# Reading a Minibinder Interface on SufU, One Variant at a Time

Our target is SufU, a zinc-dependent sulfurtransferase that helps bacteria build iron-sulfur clusters. The binder is a 90-residue minibinder.

Target sequence: MSDLNQLYSEVIMEHYENSPHRRELKDATHKERGHNPLCGDDITIYLKMNGDIIEDASFTGHGCAISQASTSMMIDLIKGKDKKEALRLVQEFIDMIHKKDVNLDELGDAQVLHGVSDFPARVKCALLAWKTLQEIL

Starting binder sequence: DKVKKKLEKYNGKSLSRGIGILLQLKKQYDEAESYEDKLELLKQMIKLVKKMKKVADKDKKKYKRIRKVLDKVLKEFEDEKKEVEKIINQ

This is the structural model for those sequences.
């Protein structure tokens, strides 16, 4: 039977190629650049905050498939959430990448990145957006 | 049984959750010793892939490549189910 891990790869590639969140957000209230000099990833995250609620989010920039897909997955997860809930989910994702037990179901599509923890060079790619979001919030 | 409960709760919100459940079922299938257990697991895997295909069919542009993989996987599971049924019915 086929290697079902191919399904995870397709989720990553879909976010990398077709993210609806890869756009500037002209009415952004918050903007933060995340940069990984080791691999050259360079992303900018835009948020439109209404009080504590993340009304809209987007990103621009350049980077590997993992960093861009992770950013897209993060935005899917946090849009519409309040600041406290978004930060809780960010910590859950970071914990997953560091091989801690987490509730994978809460992470949406981002759970497909759990295997990145086996590849130290890719860990920083996967975390870049999530750590950048921590700096905004 | 934890996996069967996850399958029963799966409502199609996330293909990634469906993929995770499917991988757990596949591991159980590979480890099963009886053909009756393998058949039951195949039925569950087929049911799950059909639910995932319905989700993916709602946005054919977004899920173009994953839909092709799901079609291939479903055919392979259904072919395997037929072979296991033949063995049980001998």
């Amino acid at each position: 039977m086929s290697d079902l891990n191919q399904l995870y790869s397709e989720v990553i590639m879909e976010h990398y190629e077709n993210s609806p969140h890869r756009r500037e957000l002209k009415d952004a209230t918050h903007k933060e650049r995340g940069h990984n000099p080791l691999c050259g990833d360079d992303i900018t995250i835009y948020l439109k905050m209404n009080g504590d609620i993340i009304e809209d989010a987007s990103f621009t920039g350049h980077g590997c498939a993992i960093s861009q897909a992770s950013t897209s997955m993060m935005i899917d997860l946090i849009k519409g959430k309040d600041k406290k809930e978004a930060l809780r989910l960010v910590q859950e994702f970071i914990d997953m990448i560091h091989k801690k037990d987490v509730n994978l179901d809460e992470l949406g599509d981002a759970q497909v990145l759990h295997g990145v923890s086996d590849f130290p060079a890719r860990v920083k790619c996967a975390l870049l957006a999530w750590k950048t979001l921590q700096e905004i919030l | 049984d934890k996996v069967k409960k996850k399958l029963e709760k799966y409502n199609g919100k996330s293909l990634s959750r469906g993929i995770g459940i499917l991988l757990q079922l596949k591991k159980q299938y590979d480890e099963a010793e009886s053909y009756e257990d393998k058949l039951e697991l195949l039925k569950q895997m087929i049911k799950l892939v059909k639910k995932m295909k319905k989700v993916a069919d709602k946005d054919k542009k977004k899920y173009k490549r994953i839909r092709k993989v799901l079609d291939k996987v479903l055919k392979e599971f259904e072919d395997e189910k037929k072979e296991v049924e033949k063995i049980i019915n001998q």

No measured affinity stands behind anything I say about binding today; structures and outcomes alike are computed predictions.

Now the site. Two binder helices, the second and the fourth, lie against the start of the target, from Met1 along the helix that carries Leu4, Leu7, Tyr8 and Glu10. On helix 2, binder Ile19, Leu22, Leu23 and Lys26 cover target Leu4, Leu7, Tyr8 and Met1, while Ser16 and Arg17 reach target Asp109 and Asp105. On helix 4, binder Arg65 pairs with target Glu10 and Glu17, Ile66, Val69, Leu70, Val73 and Phe77 add greasy surface, and Glu76 hydrogen-bonds to target Ser2. So we have an oily stripe with acidic residues around it. This starting design is our first reference, and each variant is compared with the best so far.

## 1. K26M

Today we look at K26M, on helix 2. The predicted call is that it reduces binding, so the reference stays. Binder Lys26 lies along target Met1 and Leu4. Met26 has no reliably modelled position, so those contacts can't be counted on. Methionine is oily and should suit these neighbours, so the contacts don't really explain the loss.

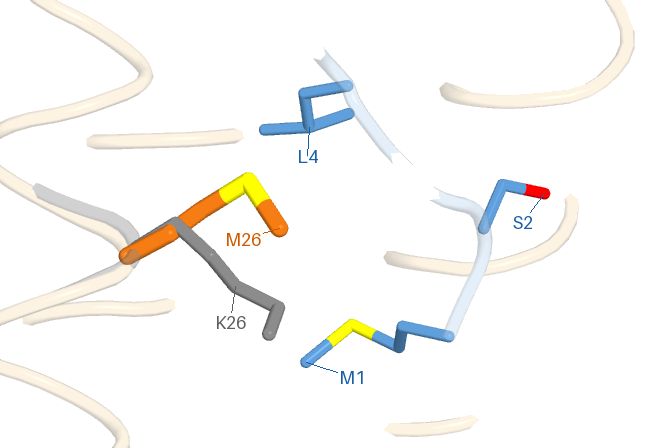
K26M, with the old side chain in gray, the new one in orange and target Met1, Ser2 and Leu4 in blue, the variant laid onto the earlier design's pose. These views use one predicted model apiece and draw its polar contacts as dashes; some don't hold up in repeat predictions, and the text doesn't count them.

## 2. L22N + E76S

Next we log L22N + E76S, one mutation on each helix. Predicted affinity for the target is maintained, and the reference stays. Asn22 still touches target Leu4, as Leu22 did. Glu76 bonds to Ser2 through both its side chain and its backbone; the shorter Ser76 bonds to the backbone of Met1 instead. Perhaps one polar contact stands in for another, but the pair can't tell us what each mutation does alone.

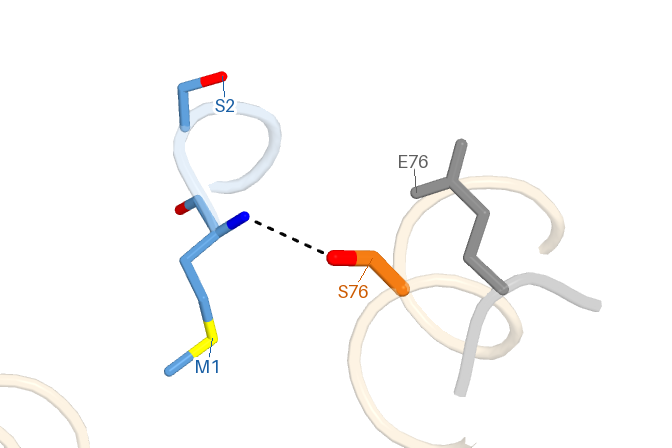
E76S, shown with target Met1 and Ser2.

## 3. R17F + K72H

The variant is R17F + K72H, and its predicted affinity is similar to the reference's, which we keep. Binder Arg17 forms a salt bridge with target Asp105. Phe17 can't, having no charge, and its position is uncertain. Lys72 only grazes Ser2, and His72 is no better placed. The salt bridge may matter little here, or the second mutation may hide its loss.

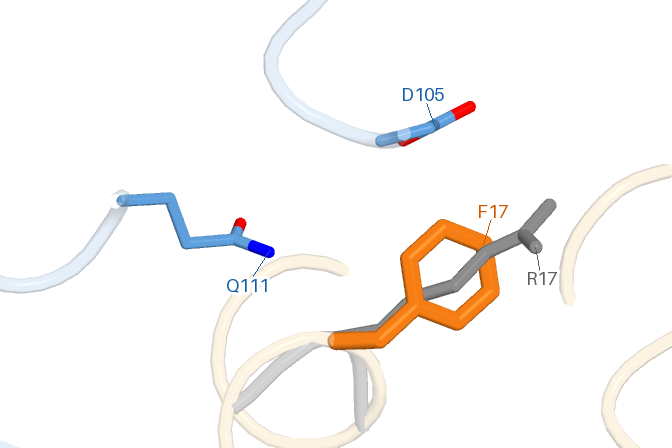
R17F, shown with target Asp105 and Gln111.

## 4. L22I + L23K + K72W

Binding-wise, the L22I + L23K + K72W variant is predicted to be impaired, and the reference stays. Leu22 and Leu23 cover target Leu4, and Leu23 also meets Tyr8. None of the three new side chains settles into a dependable position. A charged lysine among oily neighbours is a plausible culprit, but three mutations moved together, so none can be blamed alone.

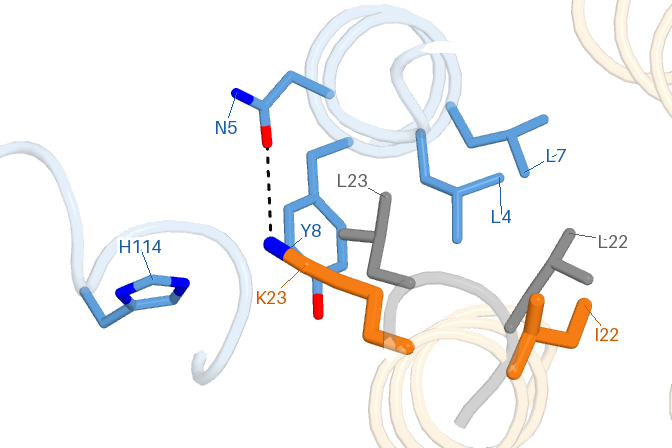
L23K and L22I, shown with target Leu4, Asn5, Leu7, Tyr8 and His114.

## 5. E76Q

The computed ranking of E76Q against the target places it level with the reference, which carries on. Glu76 holds target Ser2 with hydrogen bonds; Gln76, similar in size but uncharged, makes no lasting contact. Tyr29 and Phe77 also lose Met1, and Val73 loses Leu4. With that much gone we might expect a penalty, and the contacts don't explain why none is predicted.

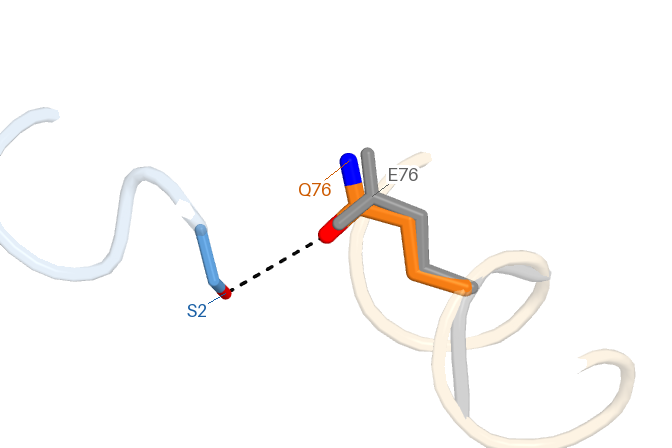
E76Q, shown with target Ser2, the old binder laid onto the new pose.

## 6. K61Y

We look at K61Y, in the loop before helix 4. The predicted call is that it does nothing to binding, and the reference stays. Lys61 is only marginally in touch with target Glu14, and Tyr61 makes no lasting contact at all. With so little interface at stake, a flat result is probably what we should expect.

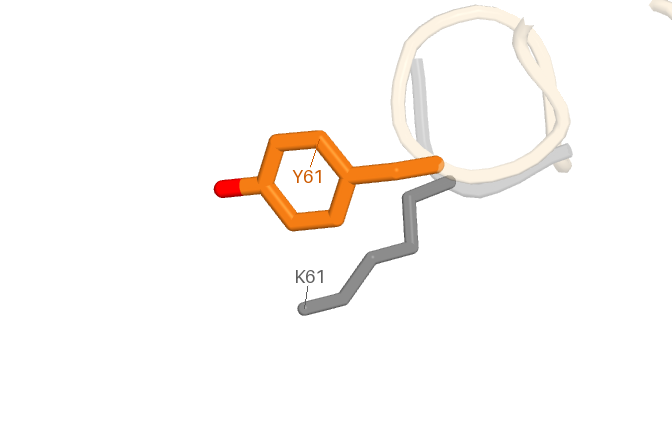
K61Y, with no target residue close enough to be drawn, the old binder laid onto the new pose.

## 7. I19K

We log I19K, a single mutation on helix 2. Predicted affinity for the target worsens, and the reference stays. Ile19 sits against target Leu7 and Tyr8, in the oily stripe. Lys19 has no trustworthy position there, likely because a charged side chain finds little to pair with among such neighbours.

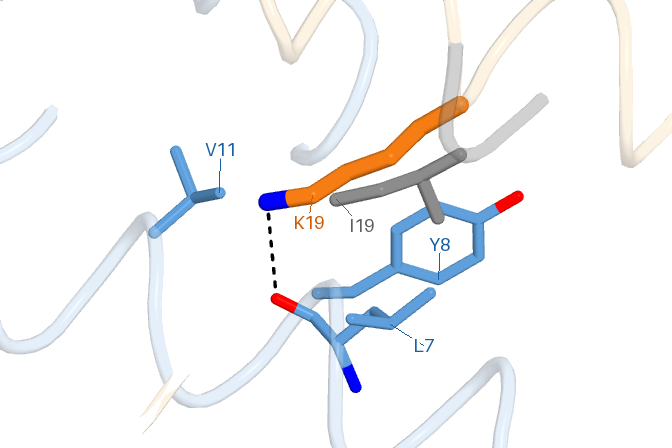
I19K, shown with target Leu7, Tyr8 and Val11.

## 8. I66P + V73A

The variant is I66P + V73A, both on helix 4, and its predicted affinity is far higher than the reference's. It becomes the new reference. Pro66 keeps Ile66's contact with target Glu10 and adds Val11. Ala73, being smaller, nearly lets go of Leu4. Elsewhere, binder Tyr63 now hydrogen-bonds to target Asp109, and Leu23 reaches Asn5. Those gains may account for the jump, but we can't yet divide the credit.

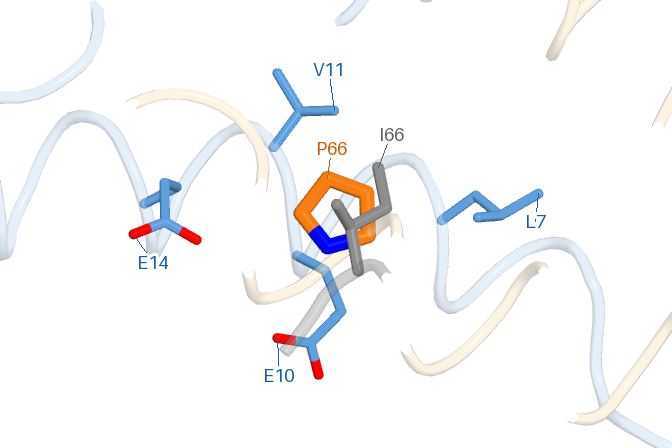
I66P, shown with target Leu7, Glu10, Val11 and Glu14.

## 9. K43N + P66I + A73V

Binding-wise, the K43N + P66I + A73V variant is predicted to be severely impaired, so the reference keeps Pro66 and Ala73. Two of these mutations undo the previous step; the third is on helix 3, where Lys43 has no lasting contact with the target. None of the new side chains is confidently placed. Losing Pro66's contacts with Glu10 and Val11 may contribute, though the three changes can't be separated.

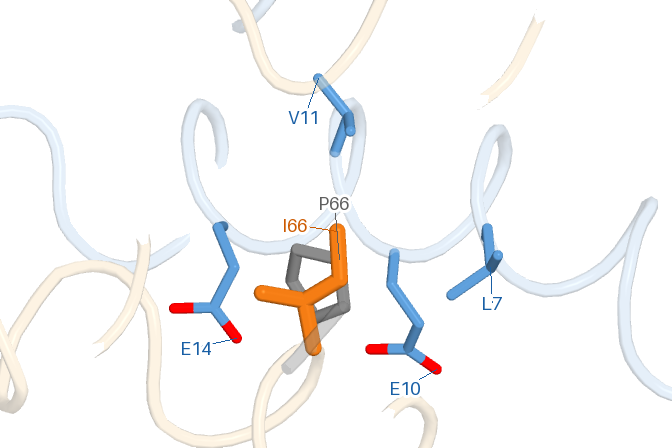
P66I, shown with target Leu7, Glu10, Val11 and Glu14.

## 10. S16N + L70H

The computed ranking of S16N + L70H places it far below the reference, which stays. Ser16 hydrogen-bonds to target Asp109 and touches Gln111; Leu70 rests on Leu7. Neither Asn16 nor His70 finds a reliable position. Histidine is more polar than leucine and probably suits Leu7 less well, but Asn16 could equally be at fault.

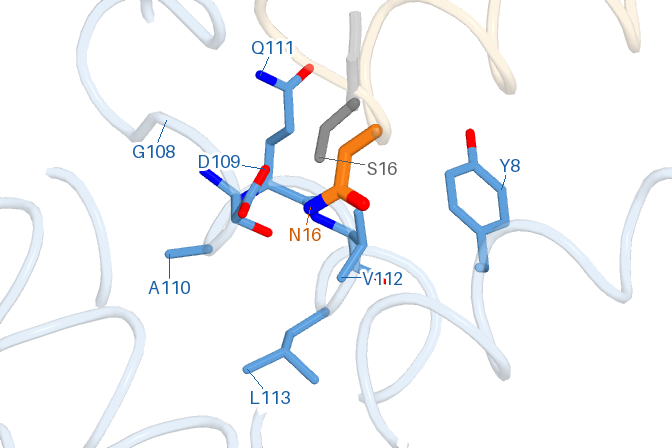
S16N, shown with target Tyr8, Gly108, Asp109, Ala110, Gln111, Val112 and Leu113, the variant laid onto the earlier design's pose.

## 11. S16V

We look at S16V, the same position on its own. The predicted call is that it enhances binding, and it becomes the new reference. Val16 gives up the hydrogen bond to target Asp109 but keeps Gln111 and gains Tyr8, Val11 and Val112. Nearby, binder Ser14 picks up a hydrogen bond to Gln111. A small oily side chain apparently suits this pocket better than a small polar one.

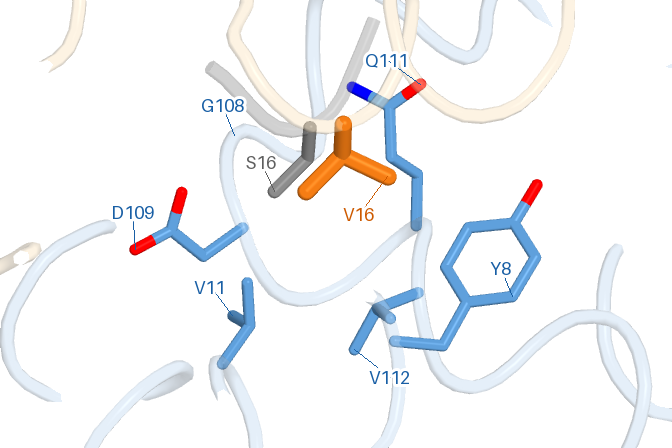
S16V, shown with target Tyr8, Val11, Gly108, Asp109, Gln111 and Val112.

## 12. V69Y

We log V69Y, midway along helix 4. Predicted affinity for the target improves, and this is the new reference. Val69 touches target Gln6 and Leu7. Tyr69 keeps both, adds Ser2, Asp3 and Glu10, and hydrogen-bonds to the backbone of Asp3. Glu80 loses Met1 along the way. The likely reason is size: a large aromatic ring covers more surface, and its hydroxyl can still bond.

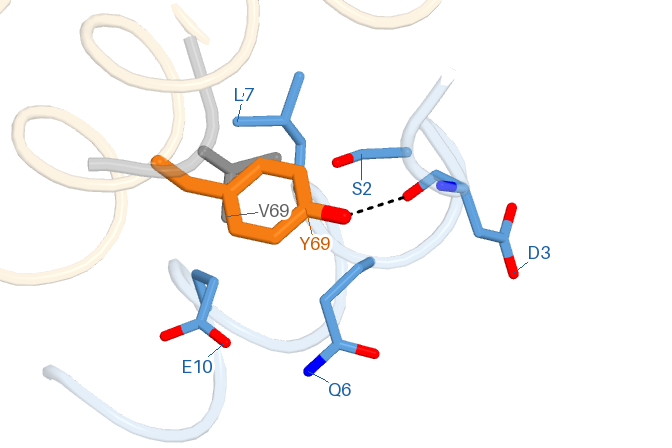
V69Y, shown with target Ser2, Asp3, Gln6, Leu7 and Glu10.

## 13. K62V + F77M

The variant is K62V + F77M, and its predicted affinity is lower than the reference's, which stays. Binder Lys62 forms salt bridges with target Asp76 and Asp109; Val62 has no charge and merely grazes Glu14. Met77 keeps Phe77's contacts with Met1 and Leu4. Val16 gains Asp109, while Glu76 loses Met1. The missing salt bridges look like the likelier cause, though the mutations came as a pair.

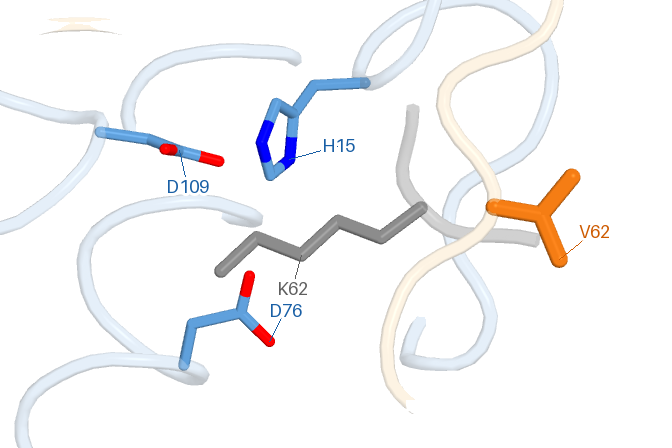
K62V, shown with target His15, Asp76 and Asp109.

## 14. E76S

Binding-wise, the E76S variant is predicted to be impaired, and the reference stays. Glu76 now covers target Met1 and Ser2 and hydrogen-bonds to Ser2, side chain and backbone. Ser76 is probably too short to do the same and has only a faint contact with Met1. Tyr69 also loses Asp3. The same mutation was part of a level pair earlier, but on a different reference, so its cost seems to depend on what surrounds it.

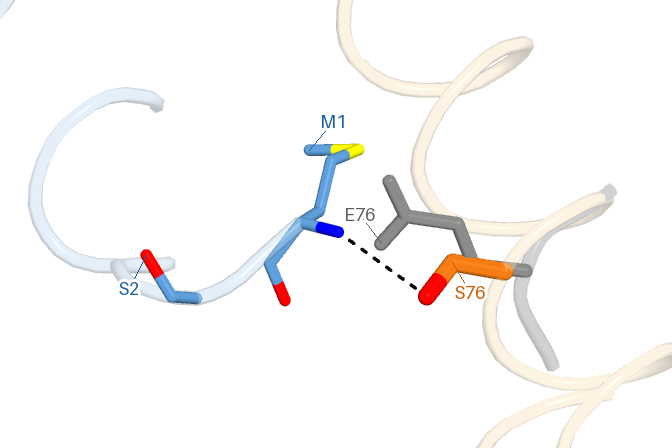
E76S, shown with target Met1 and Ser2.

## 15. A73V + F77M + E80M

The computed ranking of A73V + F77M + E80M places it above the reference, so all three are carried forward. Val73 regains a firm contact with target Leu4, Met77 keeps Met1 and Leu4, and Met80 newly covers Met1, where Glu80 had no lasting contact. Tyr29 loses Met1 and Tyr69 loses Asp3's side, though not the bond to its backbone. More oily surface against oily residues probably helps, but the credit is shared.

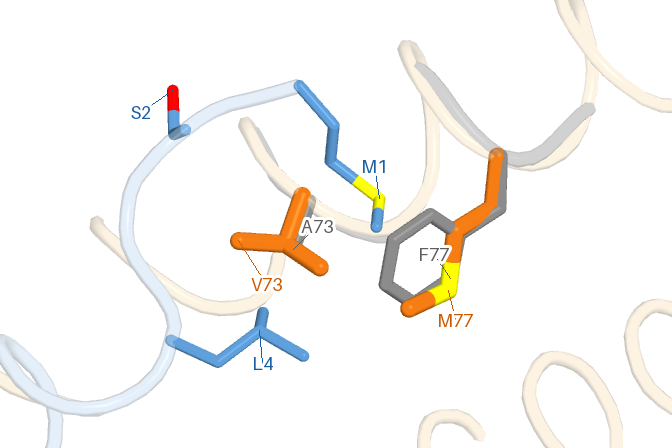
F77M and A73V, shown with target Met1, Ser2 and Leu4.

## 16. L23E + Y69V

We look at L23E + Y69V, one mutation on each helix. The predicted call is that it strongly reduces binding, and the reference stays. Glu23 keeps target Leu4 and Tyr8, even hydrogen-bonding to Tyr8, but loses Asn5. Val69 keeps Gln6 and Leu7 but gives up Ser2, Glu10 and the bond to Asp3's backbone. Glu76 loses Met1, and Met77 loses Leu4. A charge in the oily stripe and a smaller side chain at 69 may both hurt.

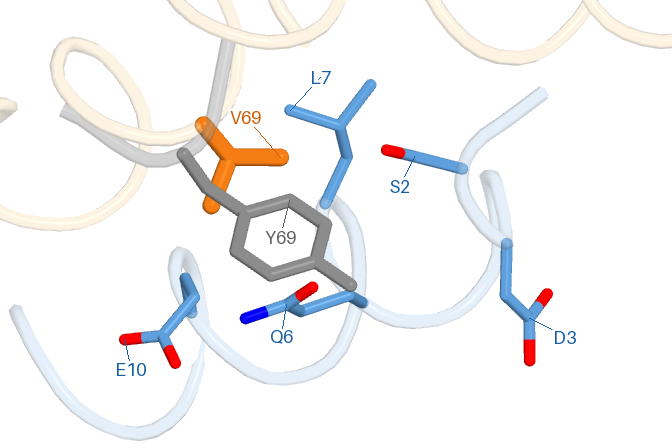
Y69V, shown with target Ser2, Asp3, Gln6, Leu7 and Glu10.

## Where we end up

The overall best is the variant from section 15, predicted to bind far better than the starting design. It differs from the start by S16V, I66P, V69Y, F77M and E80M; position 73 is back to valine.

Final binder sequence: DKVKKKLEKYNGKSLVRGIGILLQLKKQYDEAESYEDKLELLKQMIKLVKKMKKVADKDKKKYKRPRKYLDKVLKEMEDMKKEVEKIINQ

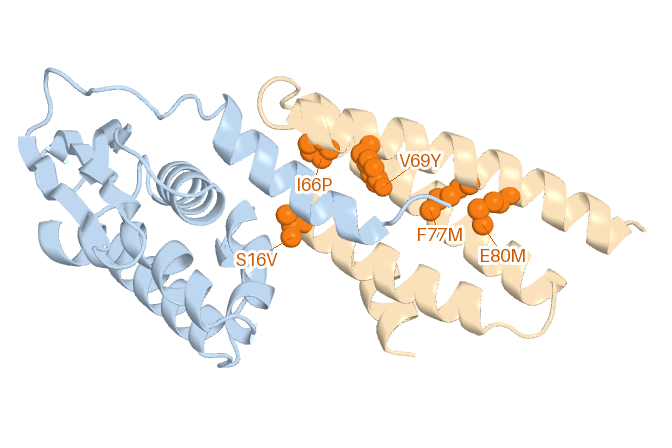
The whole final complex, with the target in pale blue, the binder in pale orange and the side chains that differ from the start as orange spheres.

## What this target wants from a binder

The predictions favor an oily core on helix 2. Position 19 wants an oily side chain against target Leu7 and Tyr8, and lysine alone is predicted to cost binding. Position 16 favors valine over serine. Leu23 is best left oily: both charged replacements sat in losing combinations, though neither was tested alone. Leu22 is less clear, since asparagine passed in a level pair. Keep Lys26, even though the contacts don't say why methionine does worse.

On helix 4, position 69 favors tyrosine, which reaches from target Ser2 to Glu10. Proline at 66 came in with a large gain and went out with a large loss, always in company. Valine at 73 was present in both the losing reversal and the later gain, which makes Pro66 the stronger suspect. Oily side chains at 73, 77 and 80 suit target Met1 and Leu4, and Leu70 probably belongs against Leu7.

Around that core, the target's acids invite positive charge. Lys62, facing Asp76 and Asp109, looks worth keeping; Arg65, facing Glu10 and Glu17, was never varied; Arg17's bridge to Asp105 may be dispensable. Glu76 holds Ser2 in the final design, yet its replacements ranged from neutral to harmful, so its value depends on context. Above all, avoid putting charge into the oily stripe, and don't expect much from positions such as 61 that hardly meet the target.